# Nanobody substitutions against a bacterial tetrapyrrole methylase domain-containing protein

Target sequence: MTKMSSLTVVGSGIRFMSHLTIEAKAVIEAADKILYLVNDPAMRAWLLARHPEAESLEKAYYDYPKRASAYQAMTRTILQALECGRHICVVLEGHPGVFARPALEAVIQARLAGHTAVMLPGISADAYLFSELQIDPGSAGCQSYEATDFLIHRRAFDGCSHLLLWQVSMIGILTRHDAHDHRRGTQLLVERLGEVYPDSHAVTLFEGSQYPHIASRIEKCPLKNLANAGISGMTTLYIPPARKPPTDMRMLQQLGIMEVHAKTDV

Starting nanobody, numbered sequentially along the chain: QVQLVETGGGLVQPGGSLRLSCTASGFTVSSDFMTWYRQAPGKQRELVAVIVPNPNVTNYTDSVRGRFTISRDNTKNMVYLQMNSLKPEDTAVYYCNVLDSNSWGQGTQVTVSS

Predicted starting complex, target first:
């Protein structure tokens, strides 16, 4: 007998419970089986109190030291859970589709297998960062890259926009369990950014707090000092604009915009 | 008024054990998420262990899993942290709290000297 199963992938956000959407919470409570990949011990405890049978996907990291292989194993585990004709919920930190390929692949494969499968949004580190740093990402535009990808593909960026770099502690690391001095990768990052930003350009190390009444880490330092800064697995690097973009006066005329005021440019 | 008093810290050699105690007043430990945090010099406070109300489900940050055990005694309104196989990296001031509280006790110092 072939029963149609359902897969819903949700994000737990970063701050315990306050970042969990009402929709995600309802899905978690109604699910027959929970699979999760969540670092936060309080969120894990909350899930297990509601679903004692909830199962962590982190075993894949111990079974497969290479991240790509671990991701494939996570996808297989999710798909295997669907074989039983159940309502399966997968819970990932943050937004489940941001730098979390296993969940995206699982949704695709579940749909190909004839199951109902959806991914719901969650609050990721950039949304938290924008709130805590009081930044409107639309005010100057925003570019966002995983740090290794940024370097190895020489991603184009400009000094006029907000720039976010993710996973800066993991530059060049292909396995989860490598002993690694992140300083080398960070120095290469400083050199690449130095092509656009002056050495004194202030950058921000951001680590969003996971708990009420514990402050987020918001640490400014000059770009030149970044290689010696404390960087953890929770660090997101924010780089503010160094310059205003030039105004294309011909485009203004073509759009019928008669004057540009300084406030309108921001 | 919520008050939390941590005791049981001290100096211990690597591999040793300590049991921390938390005496709570102004609320009931059985009805809330009770937590242990630690703060090493120059670092942010981090959660190390949590115990939830019904059922008594516990969880731990990865660095202490298998070595630390959180528990509570509802009749005494107390929370405990049993710390085994202590490492120099566990050196910190340890605090208990209700997960959603803006009040902190003084904490108790744990020093693991190598």
């Amino acid at each position: 007998m072939t029963k149609m199963s359902s897969l819903t992938v949700v994000g737990s956000g970063i701050r315990f419970m306050s970042h969990l959407t009402i929709e995600a919470k309802a899905v978690i409570e109604a699910a027959d089986k929970i699979l999760y990949l969540v670092n936060d011990p309080a969120m894990r405890a909350w899930l297990l109190a509601r679903h004692p049978e909830a199962e962590s996907l982190e075993k894949a990291y111990y079974d497969y030291p290479k991240r790509a292989s671990a991701y494939q194993a996570m996808t297989r585990t999710i798909l295997q859970a669907l074989e039983c004709g159940r309502h399966i919920c997968v819970v990932l930190e943050g937004h489940p589709g941001v730098f979390a390929r296993p969940a995206l692949e699982a949704v695709i494969q579940a749909r190909l297998a004839g199951h109902t499968a959806v991914m719901l949004p969650g609050i990721s580190a950039d949304a938290y960062l924008f709130s805590e740093l009081q930044i409107d990402p639309g005010s100057a535009g925003c570019q966002s890259y995983e740090a290794t990808d940024f370097l190895i593909h020489r991603r184009a960026f400009d000094g006029c926009s907000h720039l976010l770099l993710w996973q800066v502690s993991m530059i060049g690391i292909l396995t989860r369990h490598d002993a690694h001095d992140h300083r080398r990768g960070t120095q290469l990052l400083v050199e690449r950014l130095g092509e656009v930003y002056p050495d004194s350009h202030a950058v921000t190390l951001f680590e969003g707090s996971q708990y009420p009444h514990i402050a987020s880490r918001i640490e400014k330092c000059p770009l030149k000092n970044l290689a010696n800064a404390g960087i953890s697995g929770m660090t997101t690097l924010y780089i503010p604009p160094a310059r205003k973009p030039p105004t294309d006066m011909r485009m203004l005329q073509q759009l019928g915009i008669m004057e540009v005021h300084a406030k309108t440019d921001v | 008024q919520v008050q939390l008093v941590e005791t049981g810290g001290g100096l211990v050699q690597p591999g040793g054990s300590l049991r921390l105690s938390c005496t709570a007043s102004g609320f009931t430990v059985s009805s809330d998420f009770m937590t242990w945090y630690r703060q090493a010099p120059g670092k942010q406070r981090e959660l190390v262990a949590v115990i939830v109300p019904n059922p008594n489900v516990t969880n731990y940050t990865d660095s202490v899993r298998g070595r630390f055990t959180i528990s509570r005694d509802n009749t005494k309104n107390m929370v405990y942290l049993q710390m085994n196989s202590l490492k120099p990296e566990d050196t910190a001031v340890y605090y208990c709290n209700v997960l959603d509280s803006n009040s902190w006790g003084q904490g108790t110092q744990v020093t693991v000297s190598s």

All structures and binding outcomes reported here were computed rather than measured.

## Step 1: p.Val50Ile and p.Asn59Phe

Both substitutions lay in the binder's CDR2. Val50 had rested against target Pro41, while Asn59 had contacted target Pro41, Arg44 and Ala45 and hydrogen-bonded to Arg44. Together, the substitutions reduced predicted binding, and the starting design remained the parent.

The binder shifted, placing Ile50 against target Phe16 and Tyr211, and Phe59 against target Pro41 and Ala42. Its framework gained hydrogen bonds to the target backbone at Pro212 and His213 but lost one at Ala215. The added bulk may have displaced the original fit.

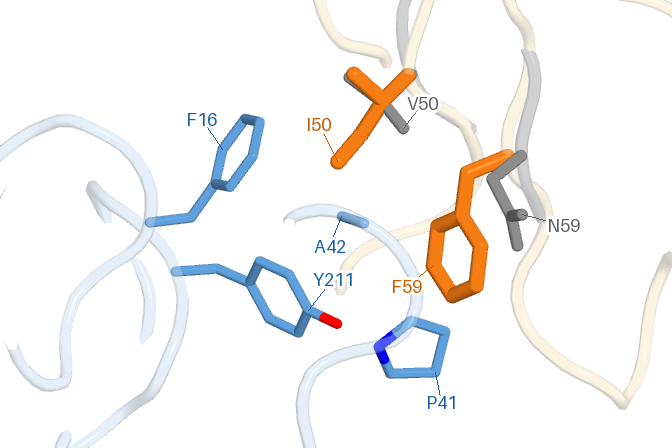
p.Val50Ile and p.Asn59Phe (old side chains gray, new orange) with target Phe16, Pro41, Ala42 and Tyr211 (blue), the parent overlaid on the new pose. The close-ups each come from a single predicted structure, whose polar contacts are dashed; some don't hold up in repeat predictions, and the text doesn't count them.

## Step 2: p.Val57Ile and p.Asn59Tyr

Binder Val57, in CDR2, had contacted Ala45, Leu48 and Ala49 on a target helix, beside the site held by binder Asn59. Of parent and variant, the better predicted binder was by far the parent. The variant could not be placed reliably, possibly because the larger side chains crowded the helix.

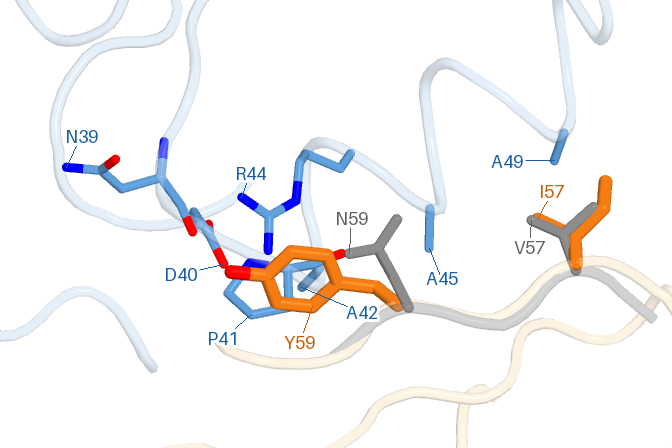
p.Val57Ile and p.Asn59Tyr overlaid on the parent's pose, near target Pro41, Arg44, Ala45 and Ala49.

## Step 3: p.Phe33Gly and p.Leu99Val

Binder Phe33 (CDR1) had lain against target Phe16 and Trp46, and binder Leu99 (CDR3) against target Phe16 and Tyr211. Carrying both substitutions, the nanobody was predicted to bind more weakly than the parent, which was retained.

Gly33 made no lasting contact, and Val99 touched target Phe16 and Met17. Binder Asp32 gained salt bridges to target Lys25 and Arg50, but these apparently did not make up for reduced packing against the aromatic residues.

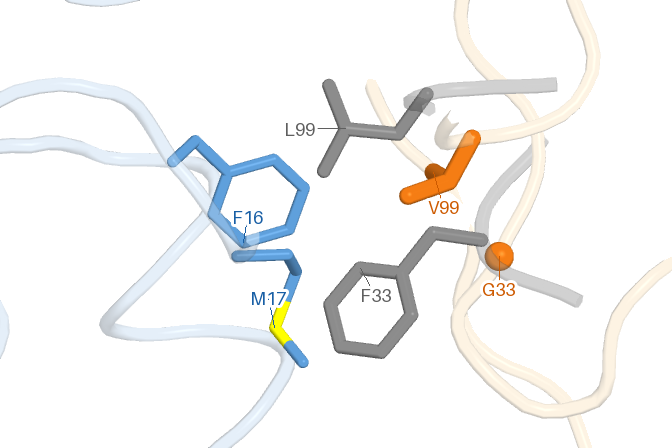
p.Phe33Gly and p.Leu99Val with target Phe16 and Met17, the parent overlaid on the new pose.

## Step 4: p.Asp100Ile and p.Asn102Asp

In CDR3, Asp100 had grazed target Pro212 and His213, and Asn102 had rested on that histidine. In this binder, the pair sharply reduced predicted binding and was discarded. No dependable pose emerged, so contacts could not explain the loss.

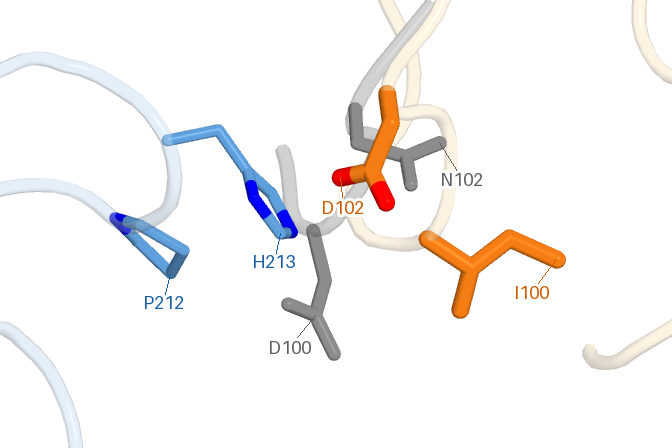
p.Asp100Ile and p.Asn102Asp overlaid on the parent's pose, beside target Pro212 and His213.

## Step 5: p.Asp32Tyr and p.Asp100Glu

Binder Asp32 (CDR1) had no consistent target contact, and Asp100 only brushed target Pro212 and His213. Of the two designs, the better predicted binder was the variant, which became the parent.

Tyr32 also lacked a stable contact, whereas Glu100 formed a backbone hydrogen bond to target His213. That bond may have helped seat CDR3, but neither substitution was tested alone.

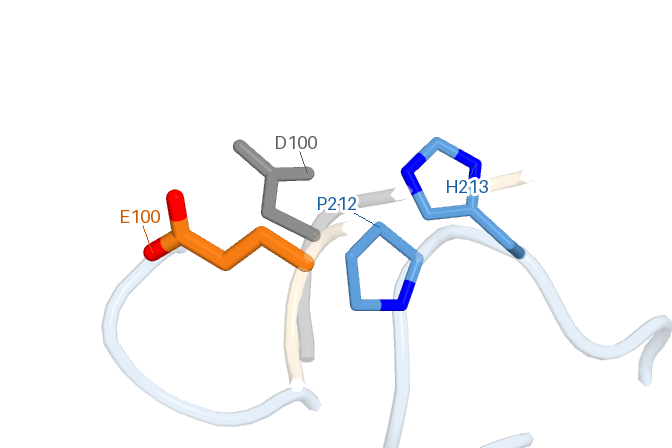
p.Asp100Glu beside target Pro212 and His213.

## Step 6: p.Val50Tyr and p.Val57Phe

Binder Val50 had touched target Pro41, and binder Val57 had met target Ala45, Leu48 and Ala49. With both replaced, the nanobody was expected to bind far more weakly than the parent, and the pair was dropped. Its placement was uncertain; two aromatic rings were probably too large for sites that had held valines.

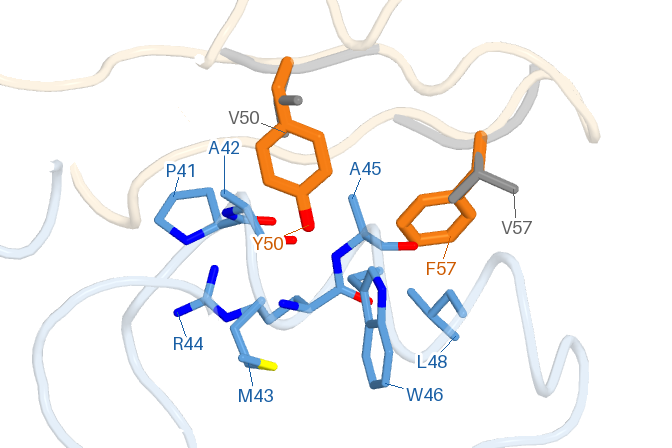
p.Val50Tyr and p.Val57Phe overlaid on the parent's pose, near target Pro41, Ala45, Trp46 and Leu48.

## Step 7: p.Asn59Ile

Binder Asn59 had sat against target Pro41, Arg44 and Ala45, hydrogen-bonding to the arginine. On its own, p.Asn59Ile greatly reduced predicted binding and was not kept.

No reliable pose was obtained. Isoleucine's side chain cannot hydrogen-bond and branches close to the backbone, so it may have combined a lost polar contact with a poor fit.

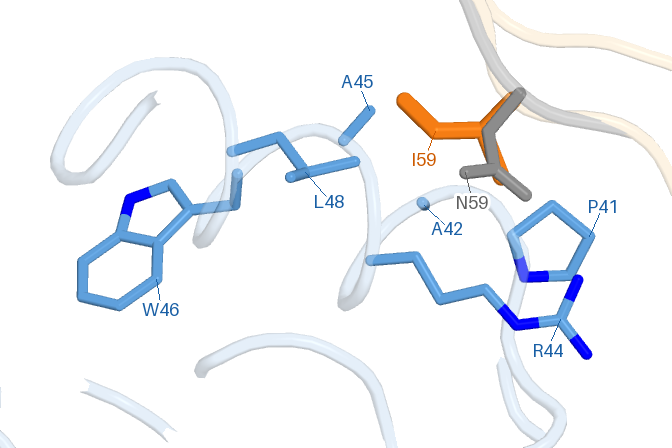
p.Asn59Ile overlaid on the parent's pose, facing target Pro41, Arg44 and Ala45.

## Step 8: p.Asn59Leu and p.Asn102Asp

These substitutions replaced the binder asparagines that had contacted target Arg44 and His213, respectively. Between parent and variant, the prediction strongly favored the parent, which was retained.

The variant's position was unresolved. Leucine may have suited the helix as poorly as isoleucine, but p.Asn102Asp, also present in step 4, could have contributed.

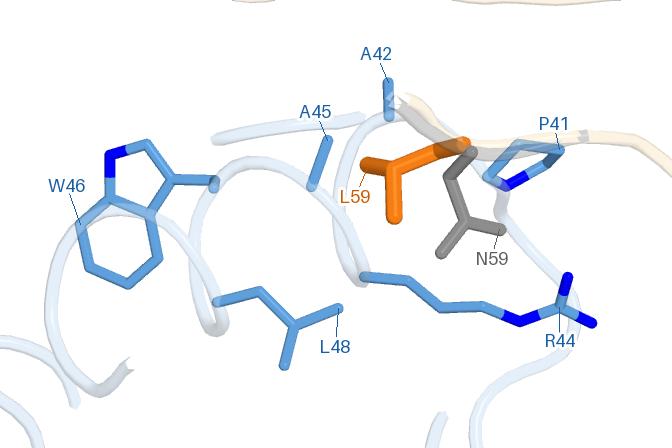
p.Asn59Leu overlaid on the parent's pose, facing target Pro41, Arg44 and Ala45.

## Step 9: p.Asn59Gly and p.Leu99Met

In the parent, Asn59 had hydrogen-bonded to target Arg44, and Leu99 had contacted target Phe16, Ala42 and Tyr211. Carrying both substitutions, the nanobody was predicted to bind about as well as the parent, which stayed in place.

Gly59 only skimmed target Pro41 and Ala45, while Met99 met target Phe16, Tyr211 and Pro212. Binder Asp62 lost its salt bridge to target Arg44, but binder Val50, Val52 and Trp104 gained packing. Glycine presumably avoided crowding the helix, and the new packing may have offset the polar losses.

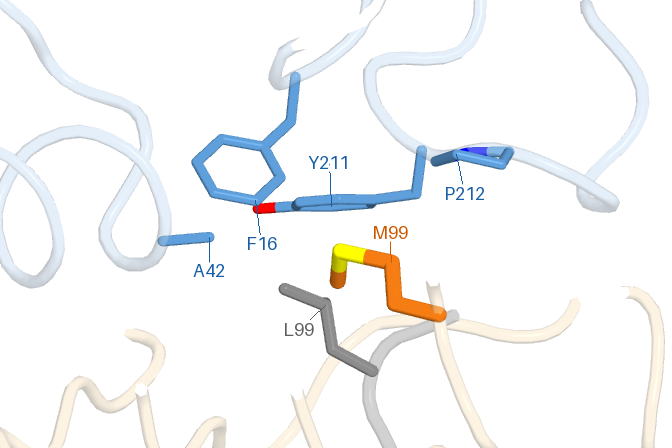
p.Leu99Met among target Phe16, Ala42, Tyr211 and Pro212.

## Step 10: p.Asn59Val and p.Leu99Met

The same binder residues were replaced: Asn59, which had faced target Arg44, and Leu99, which had touched target Phe16, Ala42 and Tyr211. This combination severely reduced predicted binding and was rejected.

The binder moved, with Val59 on target Pro41 and Ala42, and Met99 on target Phe16 and Pro212. As in step 1, binder Gln44 lost its hydrogen bond to target Ala215. Only position 59 differed from the step 9 variant, suggesting that a branched hydrophobic side chain there was worse than none.

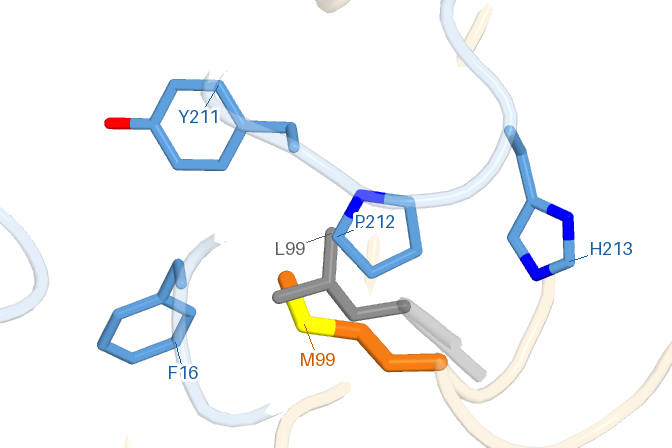
p.Leu99Met with target Phe16, Tyr211, Pro212 and His213, the parent overlaid on the new pose.

## Step 11: p.Asn56Asp and p.Glu100Asp

Binder Asn56 (CDR2) had no persistent contact, while Glu100 had made a backbone hydrogen bond to target His213. Of parent and variant, neither was the better predicted binder, so the parent was kept.

Asp56 found no stable partner, and Asp100 only grazed target Pro212 and His213. The hydrogen bond thus seemed dispensable, casting doubt on it as the explanation for step 5.

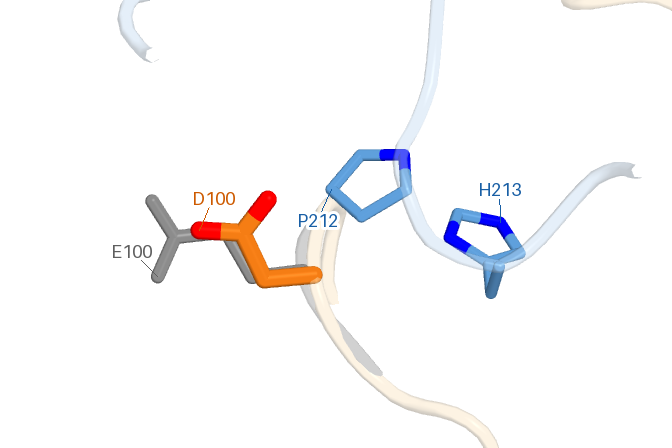
p.Glu100Asp beside target Pro212 and His213.

## Step 12: p.Pro55Ser

Binder Pro55 (CDR2) had touched target Ala49 in the starting design but had no consistent contact in the current parent. With serine there, the nanobody was predicted to bind more strongly and became the parent.

Ser55 did not steadily engage the target either, but binder Val52 gained contact with target Ala49. Removing proline's backbone constraint may have let the loop settle against the helix.

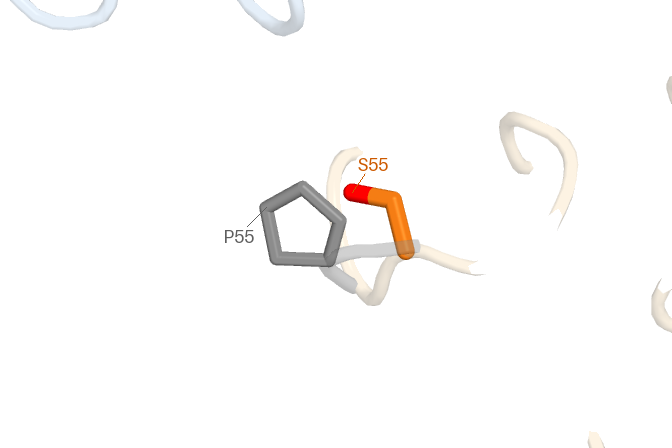
p.Pro55Ser, with no target residue near enough to be drawn.

## Step 13: p.Asn59His and p.Glu100Asp

Binder Asn59 had hydrogen-bonded to target Arg44, and the backbone of binder Glu100 to target His213. The two substitutions greatly weakened predicted binding and were discarded.

The variant had no well-defined pose. Because Asp100 had been tolerated in step 11, the likelier cause was histidine, whose ring may have been too bulky despite its polarity.

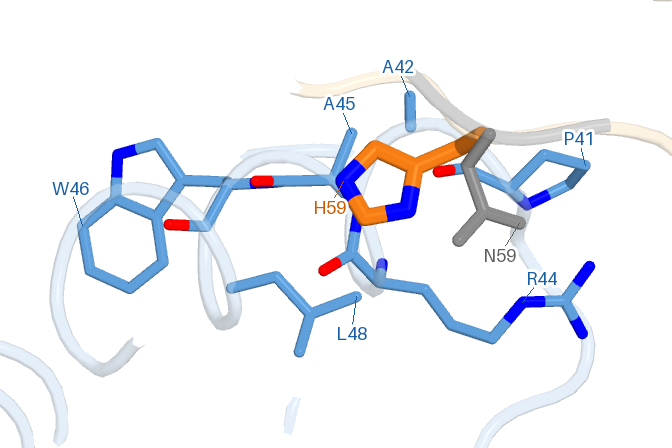
p.Asn59His overlaid on the parent's pose, facing target Pro41, Arg44 and Ala45.

## Step 14: p.Val52Thr and p.Asn56Gly

In CDR2, Val52 had rested on target Ala45 and Ala49, while Asn56 had no regular partner. Of the two designs, the variant was the better predicted binder, and both substitutions were carried forward.

Thr52, similar in shape to valine, touched the same alanines, and Gly56 made no lasting contact. The contacts did not explain the gain, although glycine may have eased the loop's turn.

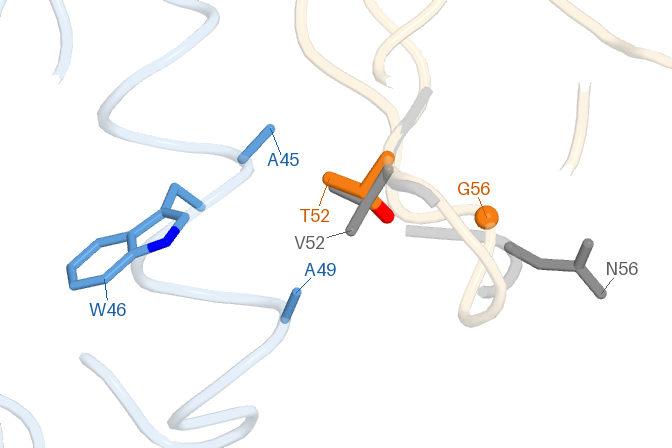
p.Val52Thr and p.Asn56Gly with target Ala45, Trp46 and Ala49.

## Step 15: p.Val57Ala

In this parent, Val57 had contacted only target Ala49. Carrying alanine there, the nanobody was expected to bind far more weakly, and the parent was retained.

Ala57 touched target Leu48 as well as Ala49, so no lost partner accounted for the result. Valine's branched side chain may have filled the site or supported the loop better.

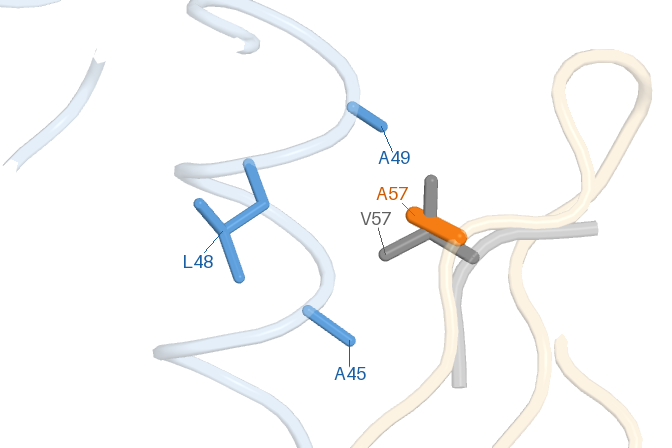
p.Val57Ala beside target Ala45, Leu48 and Ala49.

## Step 16: p.Val57Pro

Proline replaced the same binder valine, which had lain against target Ala49. The substitution reduced predicted binding and was not adopted.

Pro57 contacted target Leu48 and Ala49, and binder Leu99 gained contact with target Ala42. Proline may have preserved more of valine's bulk than alanine did, while constraining the backbone unfavorably.

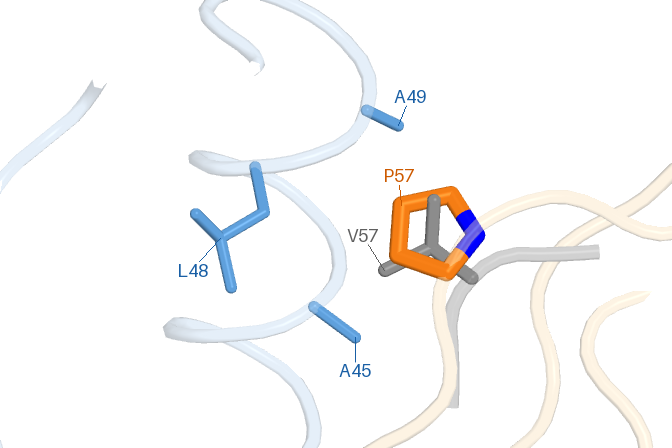
p.Val57Pro beside target Ala45, Leu48 and Ala49.

## Final design and target preferences

The best design came from step 14 and carried p.Asp32Tyr, p.Val52Thr, p.Pro55Ser, p.Asn56Gly and p.Asp100Glu. It was predicted to bind far better than the starting nanobody, with a confidently modelled interface.

Final sequence: QVQLVETGGGLVQPGGSLRLSCTASGFTVSSYFMTWYRQAPGKQRELVAVITPNSGVTNYTDSVRGRFTISRDNTKNMVYLQMNSLKPEDTAVYYCNVLESNSWGQGTQVTVSS

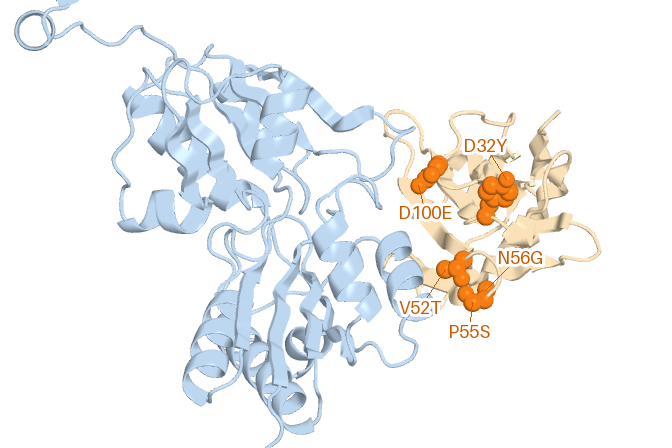
The final complex, with the target pale blue, the binder pale orange and side chains differing from the start as orange spheres.

The predictions favored a binder that engaged three target regions. Along the helix from Pro41 to Ala49, they favored compact binder side chains: Val50, Thr52, Val57 and Asn59. Target Arg44 was held by hydrogen bonds with binder Asn59 and the Tyr60 backbone, and by a salt bridge with Asp62. The target's aromatic Phe16, Trp46 and Tyr211 were covered by the hydrophobic binder residues Phe33, Leu47 and Leu99. The target stretch from His213 to Arg217 received packing and hydrogen bonds from binder Tyr37, Gln44, Asn102, Trp104 and the Leu99 backbone.

Predicted gains came from conservative substitutions and from positions with little direct contact, including more flexible residues in CDR2. The predictions favored keeping valine at binder position 57 and asparagine at 59, where only glycine, paired with Met99, was tolerated instead. They disfavored branched hydrophobic or ring-bearing side chains at 59 and, on the evidence of paired substitutions only, enlarging positions 50 and 57, shrinking 33 and 99, or combining Ile100 with Asp102.